# A nanobody against a bacterial DUF6265 domain-containing protein

The surface this nanobody covers on its target, a bacterial DUF6265 domain-containing protein, is made of strands and adjoining loops, where aromatic and aliphatic side chains lie among several lysines. All structures and binding outcomes here are computed, not measured, and reflect a computational prediction of each variant's interface.

Target sequence: MKNLLIPFLFVLCLQANAQENKPTIDDLNFLRGYWVGDGFGGVSEEVWMPASLGRMNGIYKHMKDDQTTFMEFMDIFTVNDTIRLRLKHFNPDMTGWEEKDKYVTFTLQSVEPNKAIFKGLIYELVDPNYLKVSLKLKQKDGSVNTEVFNFRRKTL

Starting nanobody: QVQLQESGGGLVQAGGSLRLSCAASGRGSLIPFMGWYRQAPGKERELVATILRSGYTDYADSVRGRFTIARDNAKNTVYLQMNSLNPEDTAVYYCNARAHDLEDGILYNYWGQGTQVTVSS

Predicted starting complex, target first:
Amino acid sequence: MKNLLIPFLFVLCLQANAQENKPTIDDLNFLRGYWVGDGFGGVSEEVWMPASLGRMNGIYKHMKDDQTTFMEFMDIFTVNDTIRLRLKHFNPDMTGWEEKDKYVTFTLQSVEPNKAIFKGLIYELVDPNYLKVSLKLKQKDGSVNTEVFNFRRKTL
Amino acid sequence: QVQLQESGGGLVQAGGSLRLSCAASGRGSLIPFMGWYRQAPGKERELVATILRSGYTDYADSVRGRFTIARDNAKNTVYLQMNSLNPEDTAVYYCNARAHDLEDGILYNYWGQGTQVTVSS
Repeated sequence: MKNLLIPFLFVLCLQANAQENKPTIDDLNFLRGYWVGDGFGGVSEEVWMPASLGRMNGIYKHMKDDQTTFMEFMDIFTVNDTIRLRLKHFNPDMTGWEEKDKYVTFTLQSVEPNKAIFKGLIYELVDPNYLKVSLKLKQKDGSVNTEVFNFRRKTL
Repeated sequence: QVQLQESGGGLVQAGGSLRLSCAASGRGSLIPFMGWYRQAPGKERELVATILRSGYTDYADSVRGRFTIARDNAKNTVYLQMNSLNPEDTAVYYCNARAHDLEDGILYNYWGQGTQVTVSS
């Protein structure tokens, strides 16, 4: 009597874990460049330098009525295998808003080709010259409104 | 994490003035974005004026030139000076602040309980 053995072990071997999909700062390189768009009822500029030494830095400027209304310095970095975007706000005269050891910080939740999803902040390169940025605004009733920045790439 | 307390509402005759105040508490540092909204019976809540920590101000067209927003950063307090009031200004006025949460970066809207302004003709 001959038993047919189905190699059940081969089915388990085909389920090997995908272990190599942690986001890196390089996955955010689509942000690089100079961007001009809208937001908060005004004009926004955003600049990102290329990733260097495991870090990306950027500047944001908001303008309305032909005036700069505030600026941000932005820093994307890794801590404990978690990517974070932190920033400080400044007046046009460079007086800071946050205390010296305080930041606004967004934690990266996921990344896709041309899309970075931070908690409360989404960057999406819709096409090579269109960067859509979405900032969540949470209400007391738990509902979420979104401030959208429609950025076009510009040459420096 | 931010509590807002309005004061200064009341009844006033057309052509009169009122000054609203709103004190923010529950956070040890500044509040970056403050403003005033209003809601008349049967209408949507609408923007009146905003002020940034930088001192930049913005106004709804219906109040520009009549209302002035100001803030005292040391007291975390925002003011609305309302001049040349007319009956269409009758509404509940709400203090608004916007601030990022300390733990998650999400931008939150905070609201006061509202103060009634009634302009009689």

Residues are numbered sequentially along each chain, not by an antibody scheme. The binder's three variable loops are CDR1, CDR2 and CDR3. Each step makes substitutions in the best binder so far, called the parent, and is compared with it.

1. Might histidine in place of Leu30 and asparagine in place of Ser54 be expected to weaken binding? Yes, far poorer binding is expected, and the parent stays. In CDR1, Leu30 rests against the target's Trp97, which the more polar histidine only grazes. In CDR2, asparagine keeps serine's hydrogen bond to the backbone of target Thr69, but the binder's nearby Tyr56 loses contact with target Lys64 and Gln67. Looser packing may explain the drop, though neither substitution is tested alone.

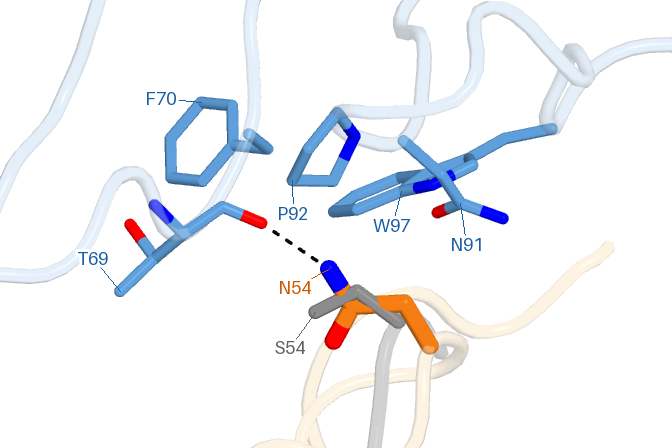
Asparagine (orange) in place of Ser54 (gray), with target residues including Thr69, Asn91 and Trp97 in blue. Only one of the repeated predictions is pictured each time, with dashes for its possible hydrogen bonds; some don't hold up in repeat predictions, and the text doesn't count them.

2. Is it true that arginine in place of His100 and methionine in place of Tyr108 would leave binding unaffected? No, predicted binding drops sharply, and neither is kept. In the parent, these CDR3 residues lie against the target's Val104 and Lys138 respectively. The variant cannot be placed reliably on the target, so there are no new contacts to explain the loss.

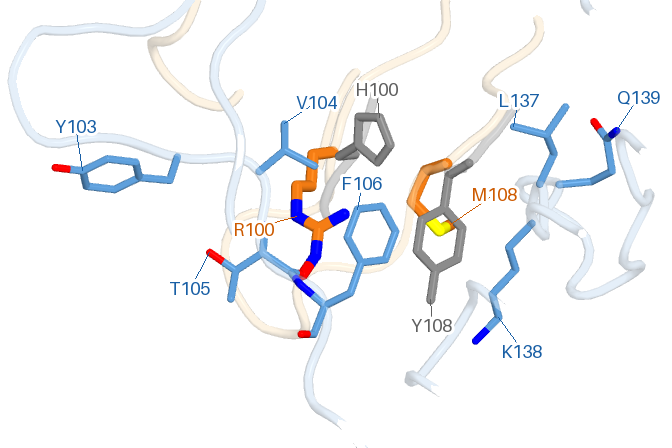
Arginine in place of His100 and methionine in place of Tyr108, with target Val104, Leu137 and Lys138.

3. How does tryptophan in place of both Asp104 and Leu107 change affinity? It lowers modelled affinity, so the parent stands. At binder position 104 in CDR3, a salt bridge with target Lys119 gives way to a backbone hydrogen bond. Trp107 retains leucine's contacts and also reaches the target's His89, Val104, Phe106 and Leu135, while binder Asn109 comes away from target Leu137. The added hydrophobic contact may not make up for the lost charge pair or the extra bulk.

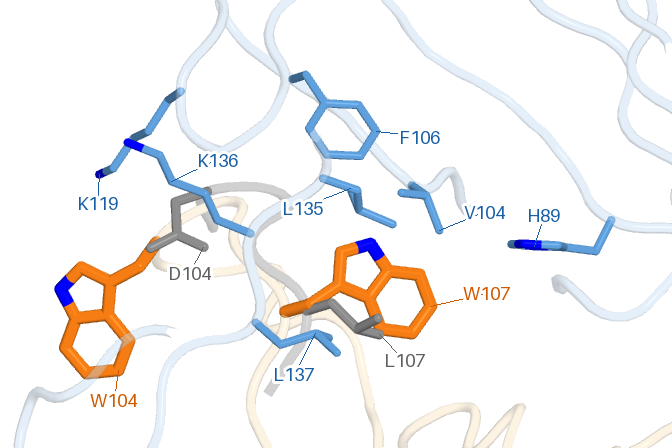
Tryptophan in place of Asp104 and Leu107, with target His89, Phe106, Lys119 and Leu137.

4. Might a variant with glutamate in place of Asp104 and valine in place of Gly105 bind more poorly? Yes, much poorer binding is predicted, and both are dropped. In the parent, Gly105 pairs backbone to backbone with target Thr105. A branched valine might hinder that close approach, but the variant's modelled position is too uncertain to confirm this.

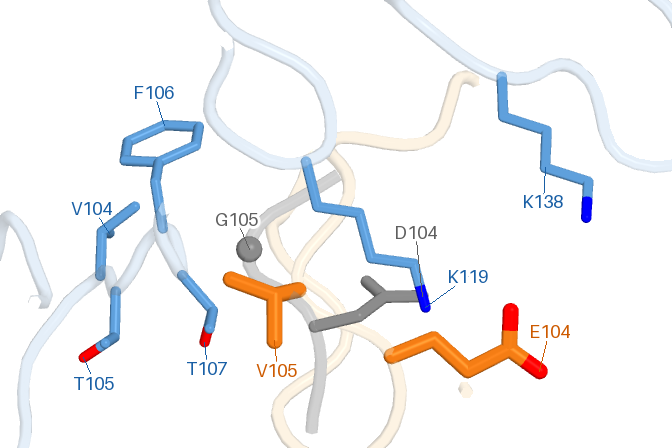
Glutamate in place of Asp104 and valine in place of Gly105, with target Thr105 and Lys119.

5. Would tryptophan in place of Tyr56 leave binding as it is? No, computed binding falls, and the parent remains. This CDR2 tyrosine lies across the target's Lys64, Gln67 and Thr69 and hydrogen-bonds to its Asp65. Tryptophan touches Asp65, Gln67 and Thr69 but gives up both the hydrogen bond and the Lys64 contact, suggesting that the larger ring fits this patch less well.

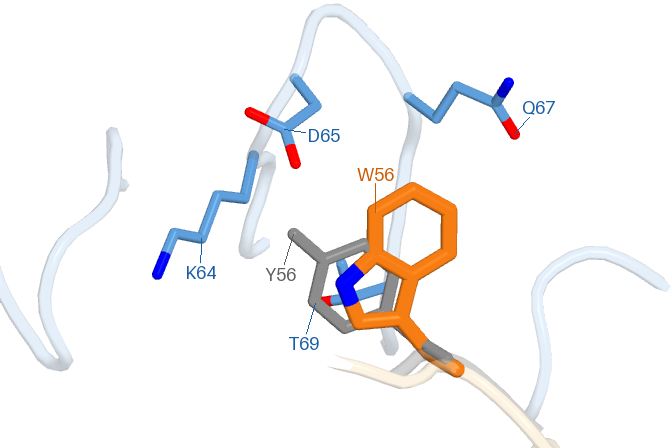
Tryptophan in place of Tyr56, with target Lys64, Asp65, Gln67 and Thr69.

6. How does phenylalanine in place of Tyr56 change affinity? It raises predicted affinity, and this variant becomes the parent. The ring still lies across target Lys64, Gln67 and Thr69, and only the hydroxyl and its bond to target Asp65 are gone. The ring's fit seems to be what counts, perhaps because a hydroxyl must shed water to make a bond that repays little.

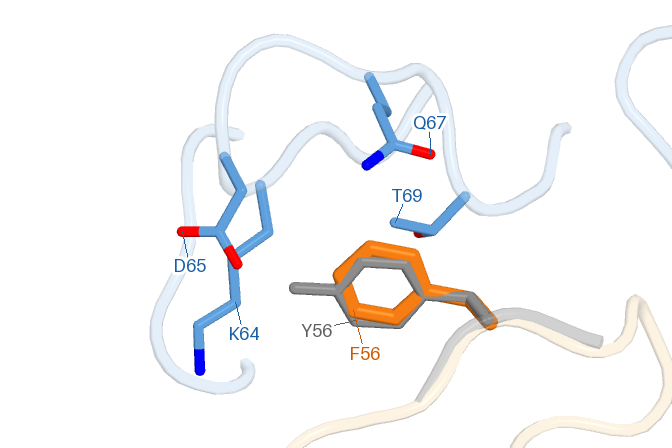
Phenylalanine in place of Tyr56, with target Lys64, Asp65, Gln67 and Thr69.

7. Might tyrosine in place of Arg53 and glutamine in place of His100 be expected to weaken binding? No, better binding is predicted, and both are carried forward. In CDR2, tyrosine leans on target Trp97 as arginine does and adds a hydrogen bond to its backbone. Glutamine keeps histidine's contact with target Val104. Elsewhere, binder Leu30, Phe56 and Leu107 gain contact with target His89, Asp65 and Phe40 respectively, though Leu30 leaves target Glu98 and binder Asp104 loses its salt bridge. The new hydrogen bond plausibly helps, but the credit belongs to the pair.

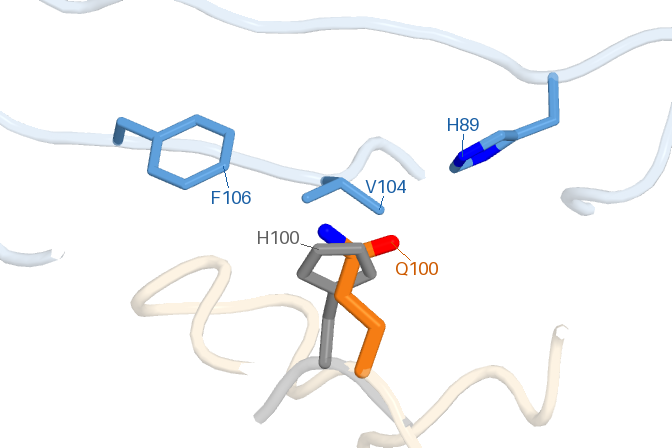
Glutamine in place of His100, with target His89, Val104 and Phe106.

8. Is it true that tyrosine in place of Leu102 would leave binding unaffected? Yes, it is essentially unaffected in the model, and the parent stays. At this CDR3 position, both residues touch target Val104 and pair with the backbone of target Thr105. Tyrosine also reaches the target's Lys102, which appears to add little.

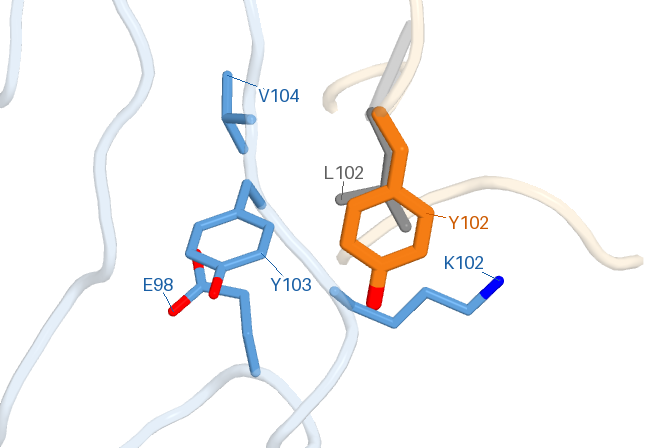
Tyrosine in place of Leu102, with target Glu98, Lys102, Tyr103 and Val104.

9. How do tyrosine in place of Leu102 and threonine in place of Asp104 change affinity? They leave predicted affinity about the same, and neither is adopted. Tyrosine trades target Val104 for Lys102 while keeping its backbone bond. Threonine only brushes target Lys119, against which aspartate rests, and binder Leu107 loses its contact with target Phe40 and its backbone bond to target Lys136. These losses seem tolerable here.

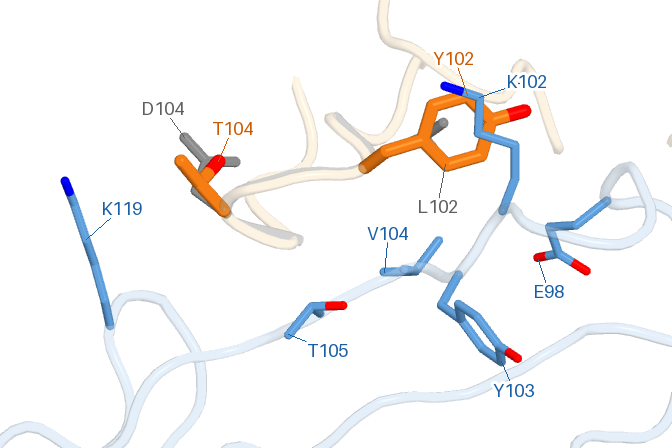
Tyrosine in place of Leu102 and threonine in place of Asp104, with target Lys102, Thr105 and Lys119.

10. Might valine in place of Leu30 and serine in place of Leu52 make for poorer binding? Yes, a large loss is expected, so both leucines stay. The shorter valine still meets target Trp97 but no longer reaches target His89. In CDR2, Leu52 covers target Thr69, whereas serine makes no lasting contact. Both substitutions remove nonpolar surface, which probably leaves this side of the interface underfilled.

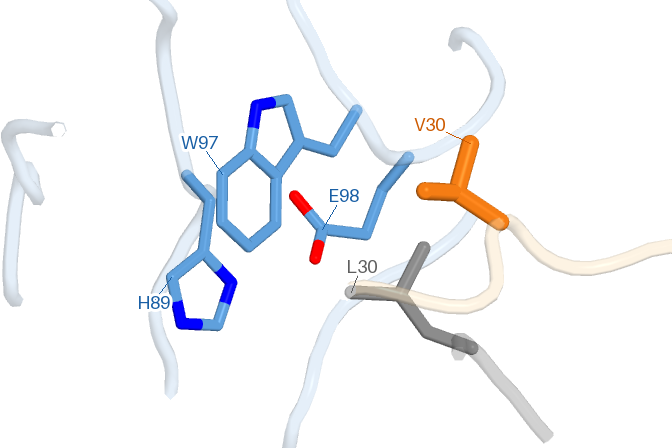
Valine in place of Leu30, with target His89, Trp97 and Glu98.

11. Would binding be unaffected by glutamate in place of Phe56 and serine in place of Ile106? No, modelled binding falls steeply, and the pair is discarded. Glutamate keeps only the ring's contact with target Thr69 and brings a negative charge close to target Asp65. In CDR3, Ile106 spans the target's Gly120, Lys136 and Lys138, while serine meets just the last. Repulsion and lost packing may both contribute.

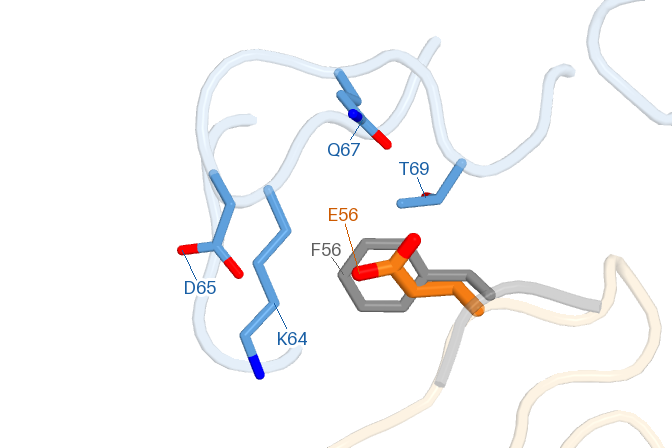
Glutamate in place of Phe56, with target Lys64, Asp65, Gln67 and Thr69.

12. What does phenylalanine in place of both Leu30 and Glu103 do to affinity? It greatly lowers the predicted affinity, and the parent is retained. Phe30 touches target Trp97 but loses leucine's contact with target His89, and binder Phe56 slips off target Asp65. Binder position 103, in CDR3, hardly meets the target with either side chain. A poorer fit at position 30 is a reasonable guess, though an effect on CDR3 cannot be excluded.

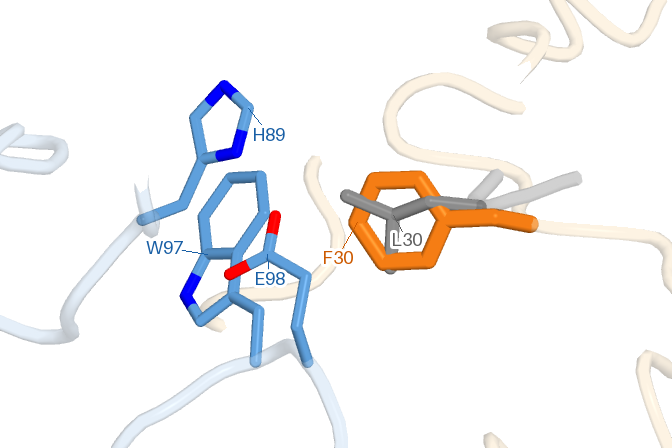
Phenylalanine in place of Leu30, with target His89, Trp97 and Glu98.

13. Might proline in place of Phe56 and valine in place of Tyr108 be expected to weaken binding? Yes, far weaker binding is expected, and neither is kept. The substitutions remove one ring from the patch around target Lys64 and another from target Lys138, and proline may also distort CDR2. No dependable arrangement of the complex emerges, so these reasons remain conjecture.

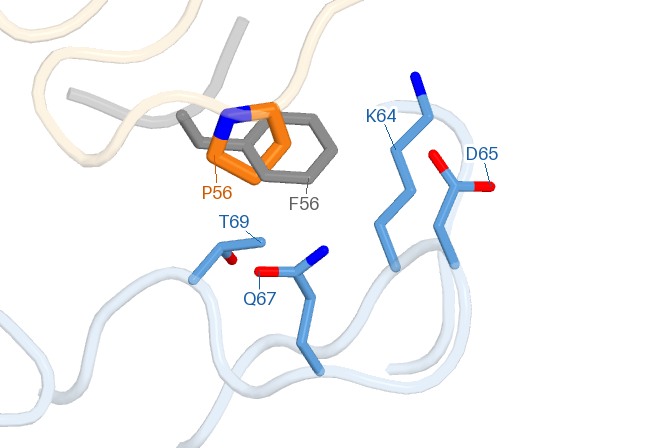
Proline in place of Phe56, with target Lys64, Asp65, Gln67 and Thr69.

14. Is it true that leucine in place of Phe33 and tyrosine in place of Leu102 would leave binding unaffected? No, predicted binding rises, and both enter the parent. Tyrosine shifts from target Val104 to Lys102 and keeps the backbone bond to target Thr105. Binder position 33, in CDR1, has no stable contact before or after, so the contacts do not explain the gain. Since tyrosine alone is neutral in step 8, Leu33 seems to matter, by itself or together with Tyr102, perhaps by changing how the loops settle.

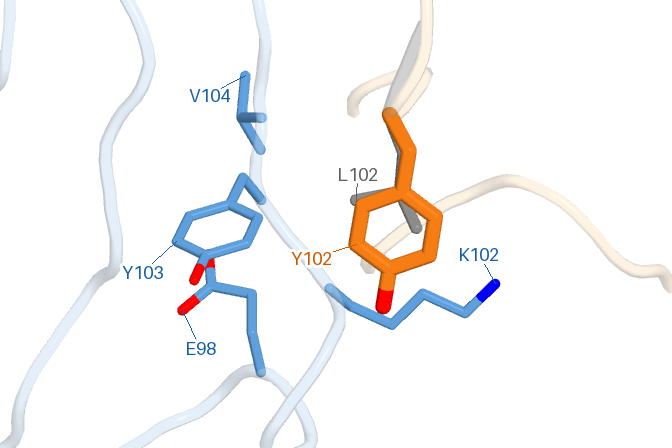
Tyrosine in place of Leu102, with target Glu98, Lys102, Tyr103 and Val104.

15. How does asparagine in place of Asp104 change affinity? Computed affinity is about unchanged, and aspartate stays. The neutral amide only skims target Lys119, where aspartate makes closer contact, and binder Ile106 loses touch with target Gly120. With the salt bridge already absent from the parent, the charge here appears dispensable.

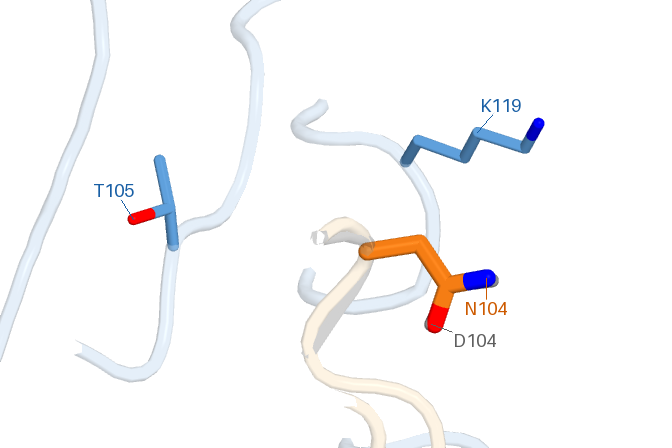
Asparagine in place of Asp104, with target Thr105 and Lys119.

16. Might a variant with alanine in place of Ser54 and tryptophan in place of Gln100 bind more poorly? Yes, much poorer binding is predicted, and the parent stands. Alanine touches target Asn91 but lacks serine's hydrogen bond to target Thr69. Tryptophan extends beyond target Val104 to His89, Phe106 and Leu135. Meanwhile binder Leu30 loses target His89, and binder Tyr53 and Tyr102 lose their bonds to the target backbone. The extra packing seems to come at the cost of hydrogen bonds, though either substitution could be responsible.

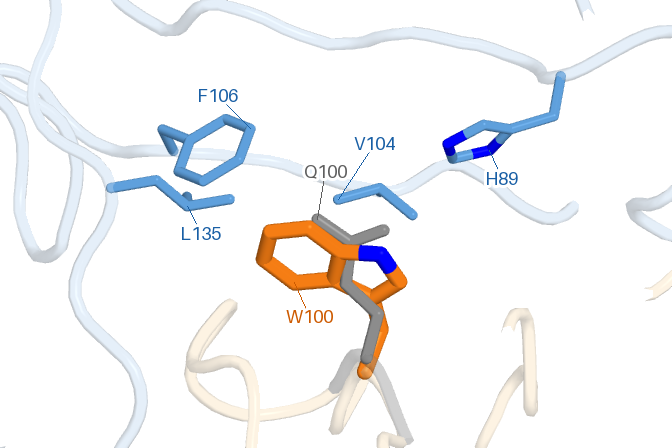
Tryptophan in place of Gln100, with target His89, Val104, Phe106 and Leu135.

The best design is the one from step 14, carrying Leu33, Tyr53, Phe56, Gln100 and Tyr102. It is predicted to bind far better than the starting nanobody, and its interface is modelled with confidence.

Final nanobody: QVQLQESGGGLVQAGGSLRLSCAASGRGSLIPLMGWYRQAPGKERELVATILYSGFTDYADSVRGRFTIARDNAKNTVYLQMNSLNPEDTAVYYCNARAQDYEDGILYNYWGQGTQVTVSS

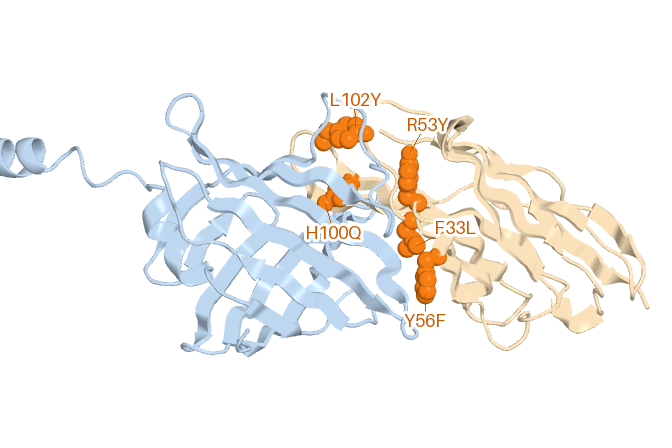
The whole final complex, with the target pale blue, the binder pale orange and the side chains that differ from the start as orange spheres.

What, then, does this target want from a binder? The predictions favor close cover of the target's Trp97 by binder Leu30, Pro32 and Tyr53, with leucine also reaching target His89. Around target Thr69, they favor the binder's nonpolar Leu52, a hydrogen-bonding Ser54 and a plain aromatic ring at 56, where phenylalanine beats tyrosine and tyrosine beats tryptophan.

In CDR3, they favor backbone pairing: binder positions 102 and 105 with target Thr105, and 107 and 109 with the strand bearing target Lys136 and Lys138. The binder's Ile106, Leu107 and Tyr108 add hydrophobic contact along that strand. Binder position 104 accepts a small neutral polar residue, and leucine at 33 appears to help indirectly.

The predictions disfavor variants that shrink the binder's contacting hydrophobic side chains, replace Leu30 or Gly105, put an acid or proline at 56, or add bulk at 100 or 107, although each of these warnings rests on paired substitutions.